# Edits to a minibinder against the flagellar secretion chaperone FliS

The target was FliS from Chengkuizengella.

Target sequence: MYQNQQNKYLQTSIQTASPAKLLIMLYDGAIKFSKLAIAAIEDKNFEAANTNIVKVQNIINEFMVTLDQKADIAKDLMKLYEYIMHRTTEANMKKDVQIIEEVIDFLQQLKETWVEASKSLNKESKEIQYG

Starting binder: MLLDELTEEEREAARAAIYLFLRRVLPDSSDAESKRAIKRIKEINKRAQELKKKKKKKKKKGGKKGGKKKK

Here is the predicted structure of the unmutated complex.
Amino acid sequence: MYQNQQNKYLQTSIQTASPAKLLIMLYDGAIKFSKLAIAAIEDKNFEAANTNIVKVQNIINEFMVTLDQKADIAKDLMKLYEYIMHRTTEANMKKDVQIIEEVIDFLQQLKETWVEASKSLNKESKEIQYG
Amino acid sequence: MLLDELTEEEREAARAAIYLFLRRVLPDSSDAESKRAIKRIKEINKRAQELKKKKKKKKKKGGKKGGKKKK
């Protein structure tokens, strides 16, 4: 069956994905780039390390610009994103893998939080809670 | 297919989707799962601020090579 809305190529998953799925995909991307930066640093490929860290920062910037700052939780999220921005900048300057590992840990915890939150939007989440 | 590999149209769609999700989760805390998510975010932020504070204390001792006095 053809997708009546639009095209059916790779960008279909972005246009038809739920908001929660798109957010989680972005966290997966940030984690992937962070791991690539670690590998690049270990190989002493500092140009590739810089490129991947910047990609992480681009994703964090998108989270920051979409945030509605009027909610109290937005203040906590903004502080987290600002912390991650500072730590990724420091990791890039020092080529410090341990800082990137710290960043990955925060990104994973945030991703898990959003996965759990998205279950309130799913049909099965009301009777089974994980967490 | 990551954000920096997307067309501008795809980035705009991703931004709109993120905005709608955050707007629903952030203002609506009546749901048990939403309340738990909000609590988790606050705890994660507390840990980040504790680490930030701990690093400020270590700046006086240097902690990285290079800077001899002020680091």

All structures and changes in binding described here were computed, and none was checked by experiment.

## L3N and I44F

Binder loop residue L3 rested on target L26 and I59, while I44, in helix 2, lay against target L80, F106, Q109 and L110. Relative to the starting design, the first baseline, this mutant was expected to reduce affinity. It could not be placed reliably on the target. Phenylalanine may have crowded the site around position 44, although asparagine also removed a hydrophobic side chain from the loop.

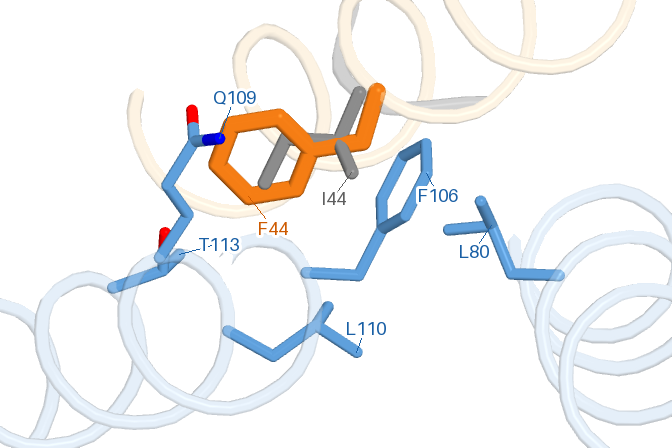
I44F beside target L80, F106, Q109 and L110, with the old side chain gray, the new one orange and target residues blue. Here and below, any dashes link polar atoms that lie close in one sampled model; the text follows the consensus of the predictions, so the two can differ.

## M1Y and L3T

Binder M1 had no stable partner, and L3 touched target L26 and I59. Predicted affinity was essentially unchanged. Neither new residue held a lasting contact, suggesting that the packing of L3 was dispensable here. The baseline was retained.

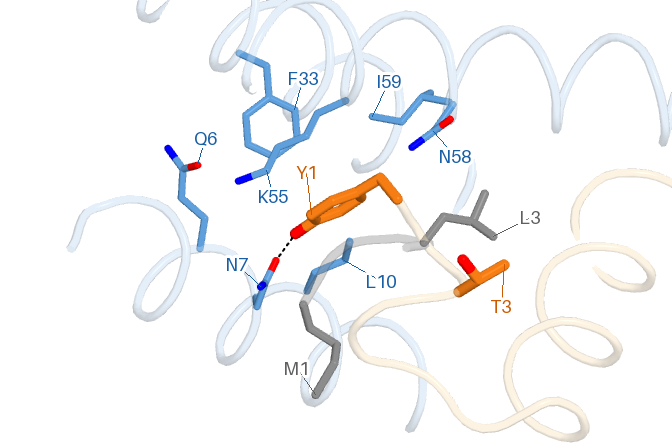
M1Y and L3T near target F33, K55, N58 and I59, with the old binder overlaid on the new pose.

## I38Y, I44Y and Q49S

In binder helix 2, I38 contacted target I73, I44 occupied the patch around target L80 and F106, and Q49 grazed target K79. The edits were expected to reduce affinity, and no dependable binding geometry emerged. A second aromatic at position 44 again suggested crowding, but the accompanying edits could have contributed.

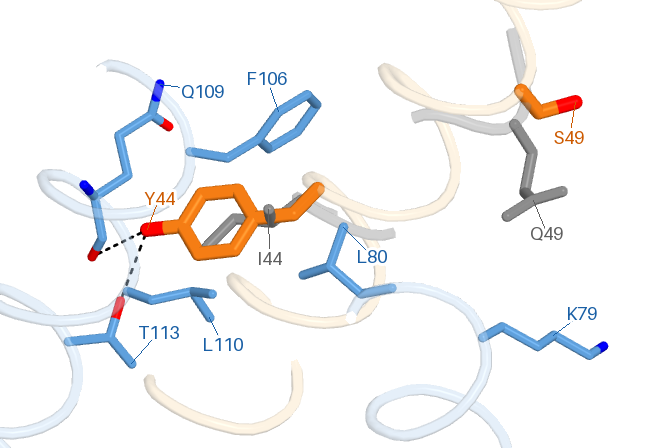
I44Y and Q49S with target K79, L80, F106 and L110.

## A13P and L26F

In binder helix 1, A13 brushed target L22 and L26 leaned on target I73. No appreciable change in affinity was expected, so the baseline stood. F26 spread across target A71, I73, L77 and W114, while P13 had no steady partner. Proline's strain on the helix may have offset the broader packing.

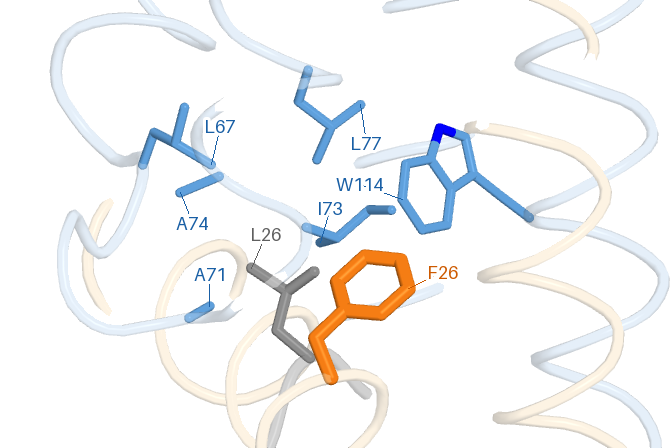
L26F among target A71, I73, L77 and W114.

## R36Y, R40Y and A48L

Along binder helix 2, R36 had no persistent contact, R40 skimmed target E112, T113 and E116, and A48 sat against target Y83 and F106. Reduced affinity was expected for this mutant, whose placement was uncertain. Leucine may have been too large for the alanine's space, or losing positive charge near the target glutamates may have been costly.

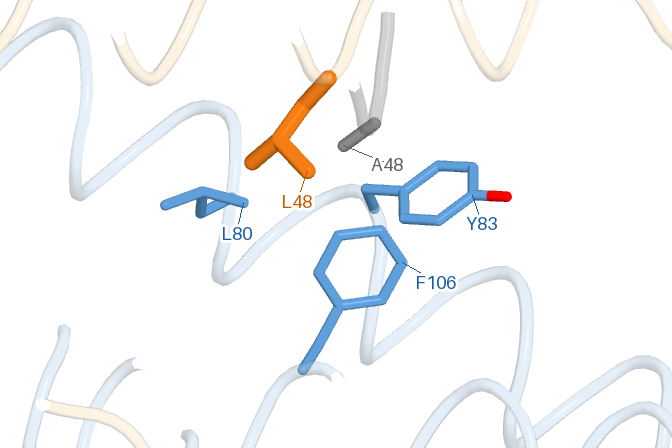
A48L with target L80, Y83 and F106, the mutant overlaid on the earlier pose.

## E33I and L51D

Binder E33 touched target S120 and hydrogen-bonded to its backbone, and L51, farther along helix 2, contacted target F106. Affinity was expected to stay about level. I33 lay against target A117, S120 and L121, whereas D51 left F106 and approached the like-charged target E102. Added packing and repulsion may have cancelled, and neither edit was kept.

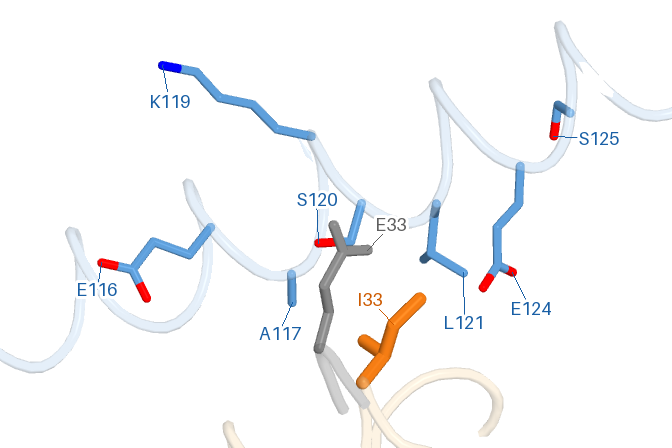
E33I near target A117, S120 and L121.

## L22Q and E33H

Binder L22, in helix 1, rested on target W114, and E33 bonded to the backbone of target S120. Together the edits were expected to enhance affinity, and this mutant became the baseline. H33 hydrogen-bonded to target E116 and lay against K119 and S120, while Q22 only grazed a group including target T66 and D68. Replacing an acid with a hydrogen-bond donor beside a glutamate plausibly helped, though its effect was not isolated.

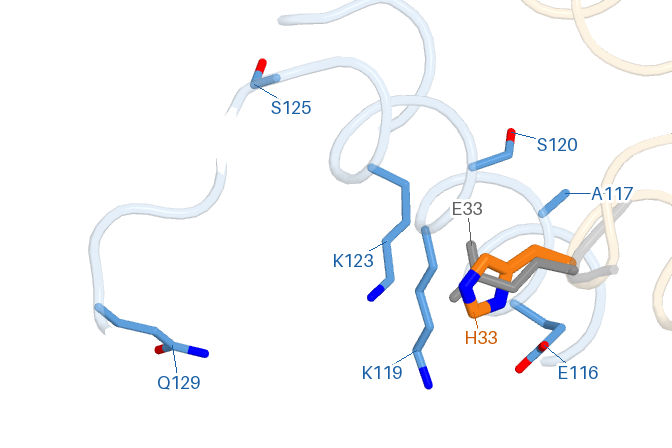
E33H with target E116, K119 and S120.

## A14V and K55R

Binder A14, in helix 1, lightly touched target I14 and L22, and K55, in helix 2, lay against the like-charged target R87. The pair was expected to enhance affinity and was carried forward. V14 reached target L26. R55 remained beside R87 but hydrogen-bonded to target Y83 and formed a salt bridge with E102, as the starting lysine had. Valine's extra nonpolar surface and arginine's wider hydrogen-bonding reach could both have contributed.

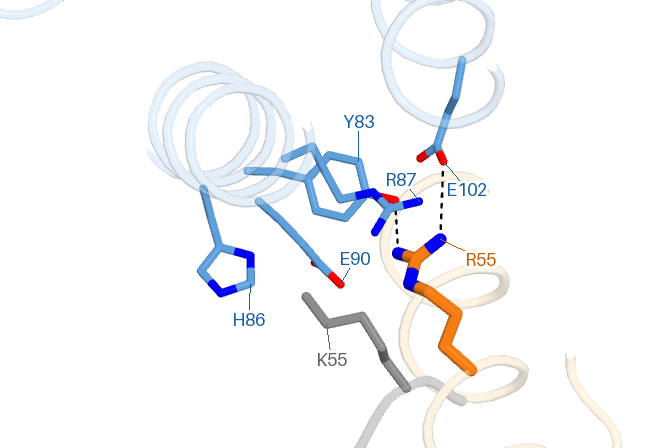
K55R with target Y83, R87 and E102.

## I18V and D31T

In this baseline, binder I18 in helix 1 contacted target F63, and loop residue D31 touched target S120. These edits were expected to reduce affinity and were dropped. V18 met target L23 instead, T31 had no stable partner, and binder M1 and F21 lost some packing. The shorter valine may have filled its hydrophobic site less well.

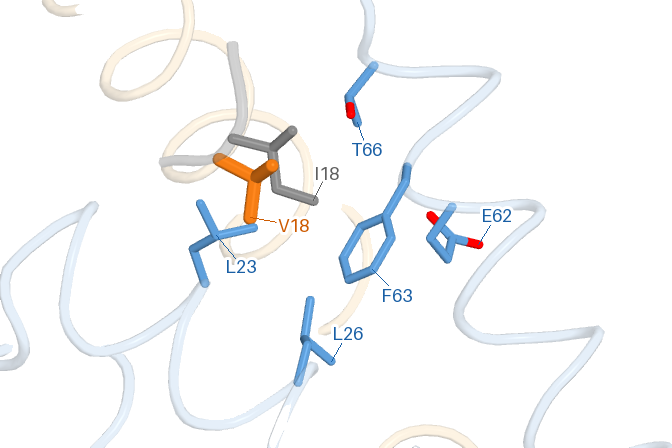
I18V among target L23, L26, F63 and T66.

## L3V and Q49M

Binder L3 now lay on target I59 and E62, while Q49 had no regular partner. Lower affinity than the baseline's was expected. V3 kept the same neighbors and M49 gained target Y83, so the contacts did not explain the decline.

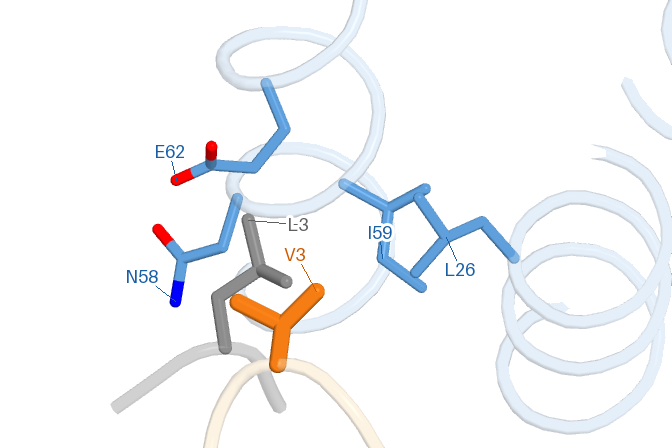
L3V near target N58, I59 and E62.

## E10S and L26I

In binder helix 1, E10 touched target Q11 and I14, and L26 contacted target I73 and W114. The mutant was expected to reduce affinity. S10 hydrogen-bonded to Q11 but left I14. I26 kept the leucine's partners, while binder F21 lost target A117. Serine's smaller surface or isoleucine's branching near the backbone may have loosened the helix's fit.

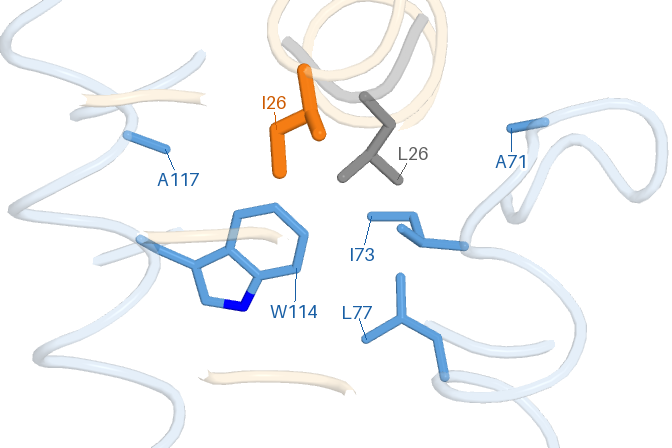
L26I with target I73, L77, W114 and A117.

## E9L and K69I

Neither binder E9, in helix 1, nor K69, near the C terminus, engaged the target steadily. The expected effect on affinity was neutral, leaving the baseline in place. Both replacements also lacked stable contacts, consistent with hydrophobic groups offering little away from the interface.

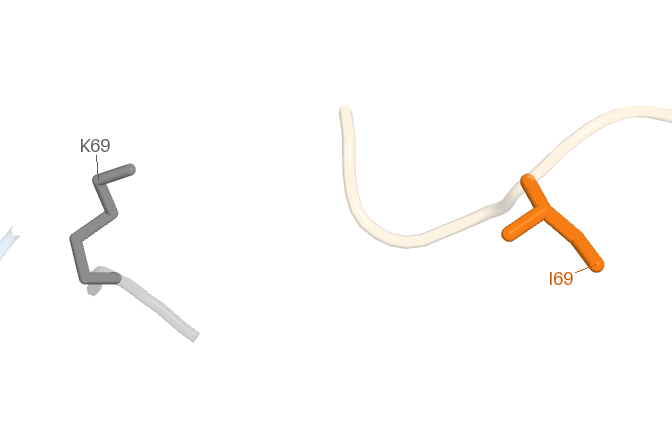
K69I, with the old binder overlaid on the new pose and no target residue close enough to draw.

## I18V and L26I

Binder I18 contacted target F63, and L26 contacted target I73 and W114. Combining these edits was expected to reduce affinity. V18 again shifted to target L23, I26 exchanged W114 for target A71, and binder F21 again lost target A117. Each edit had now appeared in separate unfavorable mutants, suggesting sensitivity to side-chain shape, although neither was tested alone.

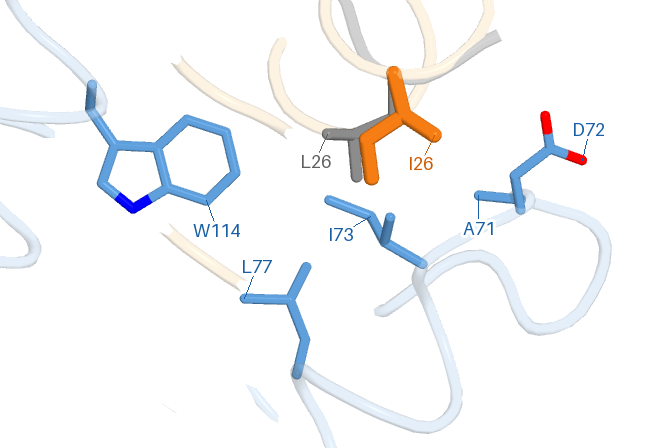
L26I beside target A71, I73 and W114.

## P27V and K53E

Binder P27, in helix 1, and K53, in helix 2, both lacked lasting target contacts. Enhanced affinity was expected, making this mutant the baseline. V27 settled on target A71, while E53 stayed unengaged. Binder Y19 and Q22 gained target T66, and V25 moved from target L121 to W114, although binder K42 lost its salt bridge to target D76. Removing proline may have let helix 1 seat better, but a contribution from the charge reversal could not be excluded.

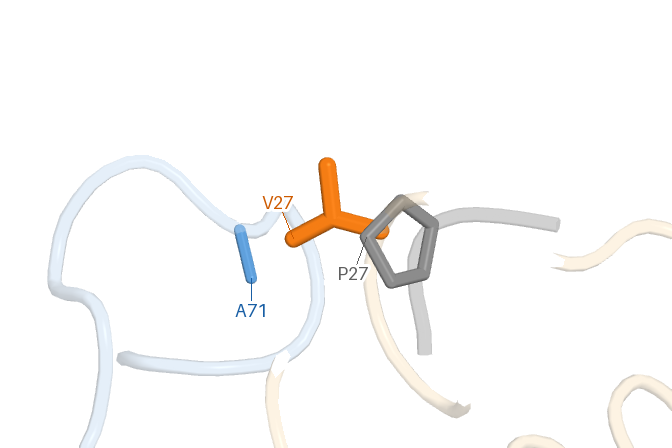
P27V next to target A71.

## I18W and I44V

Binder I18 now lay on target L23, L26 and T66, and I44 on target L80, F106, Q109 and L110. This mutant was expected to reduce affinity sharply. W18 contacted target L23, F63 and W114 and hydrogen-bonded to T66, but binder Y19 and Q22 lost their interactions with that threonine. V44 no longer reached L110. Tryptophan may have displaced its neighbors while valine underfilled its site, in keeping with the earlier hints that both positions suited isoleucine's size.

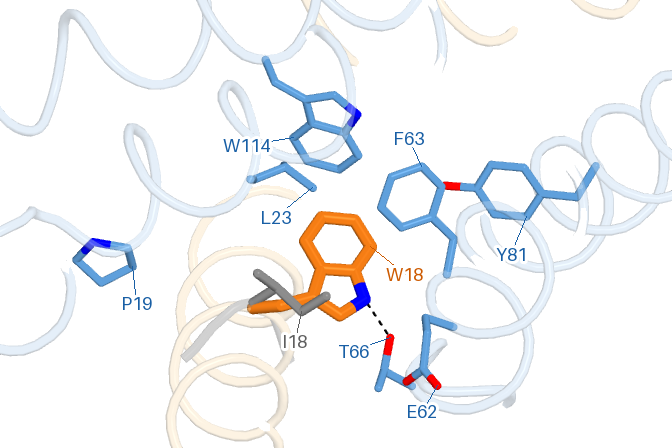
I18W among target L23, F63, T66 and W114.

## L2D, L3V and I41L

In the binder's N-terminal loop, L2 touched target L10 and L26, and L3 touched target L26 and I59. In helix 2, I41 contacted target I73, L77 and T113. The edits were expected to enhance affinity and were adopted. D2 lay against target F33 and, like binder D4, formed a salt bridge with target K55. V3 rested on target N58 and I59, and L41 added target W114. Since L3V had also appeared in an unfavorable mutant, charge pairing in the loop or the fit of L41 seemed the likelier cause.

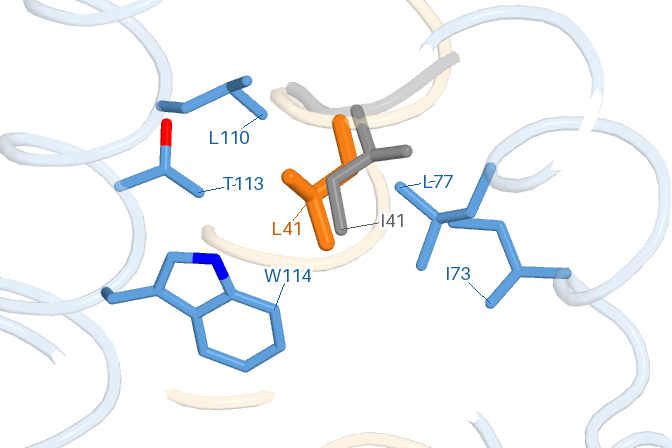
I41L with target I73, L77, T113 and W114.

## The resulting design

The best design carried L2D, L3V, A14V, L22Q, P27V, E33H, I41L, K53E and K55R. It was expected to enhance affinity greatly over the start, and its interface was modelled with confidence.

Final binder: MDVDELTEEEREAVRAAIYLFQRRVLVDSSDAHSKRAIKRLKEINKRAQELKEKRKKKKKKGGKKGGKKKK

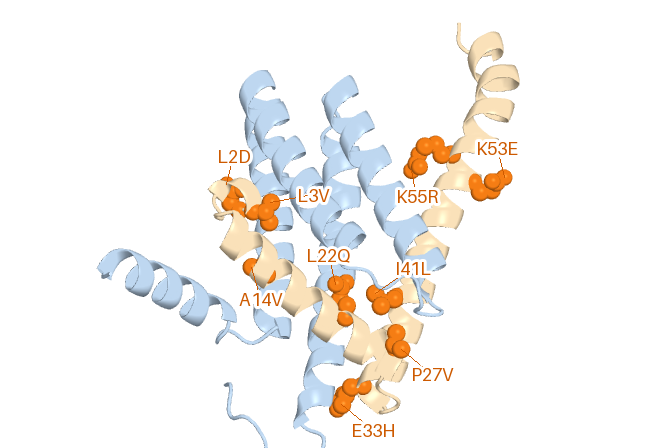
The final complex, with the target pale blue, the binder pale orange and the changed side chains as orange spheres.

## What the predictions favored for FliS

The predictions favored hydrophobic packing from both binder helices. In helix 1, I18 covered target L22, L23 and L26, while F21, V25 and L26 gathered around target W114, with V27 on target A71. In helix 2, L41 also reached W114, and I44 and the small A48 lay against target F106.

Around this core, the favored designs had complementary polar groups: binder D2 and D4 at target K55, R11 and R15 at target E62, Q22 at target T66, H33 and R36 at target E116, and R55 at target Y83 and E102.

The predictions argued against enlarging or shrinking binder I18 and I44, against isoleucine at 26, and against bulky replacements at 36, 40 and 48 together. Hydrophobic edits away from the interface brought no expected gain. Because every mutant combined edits, these preferences for individual positions remained inferences.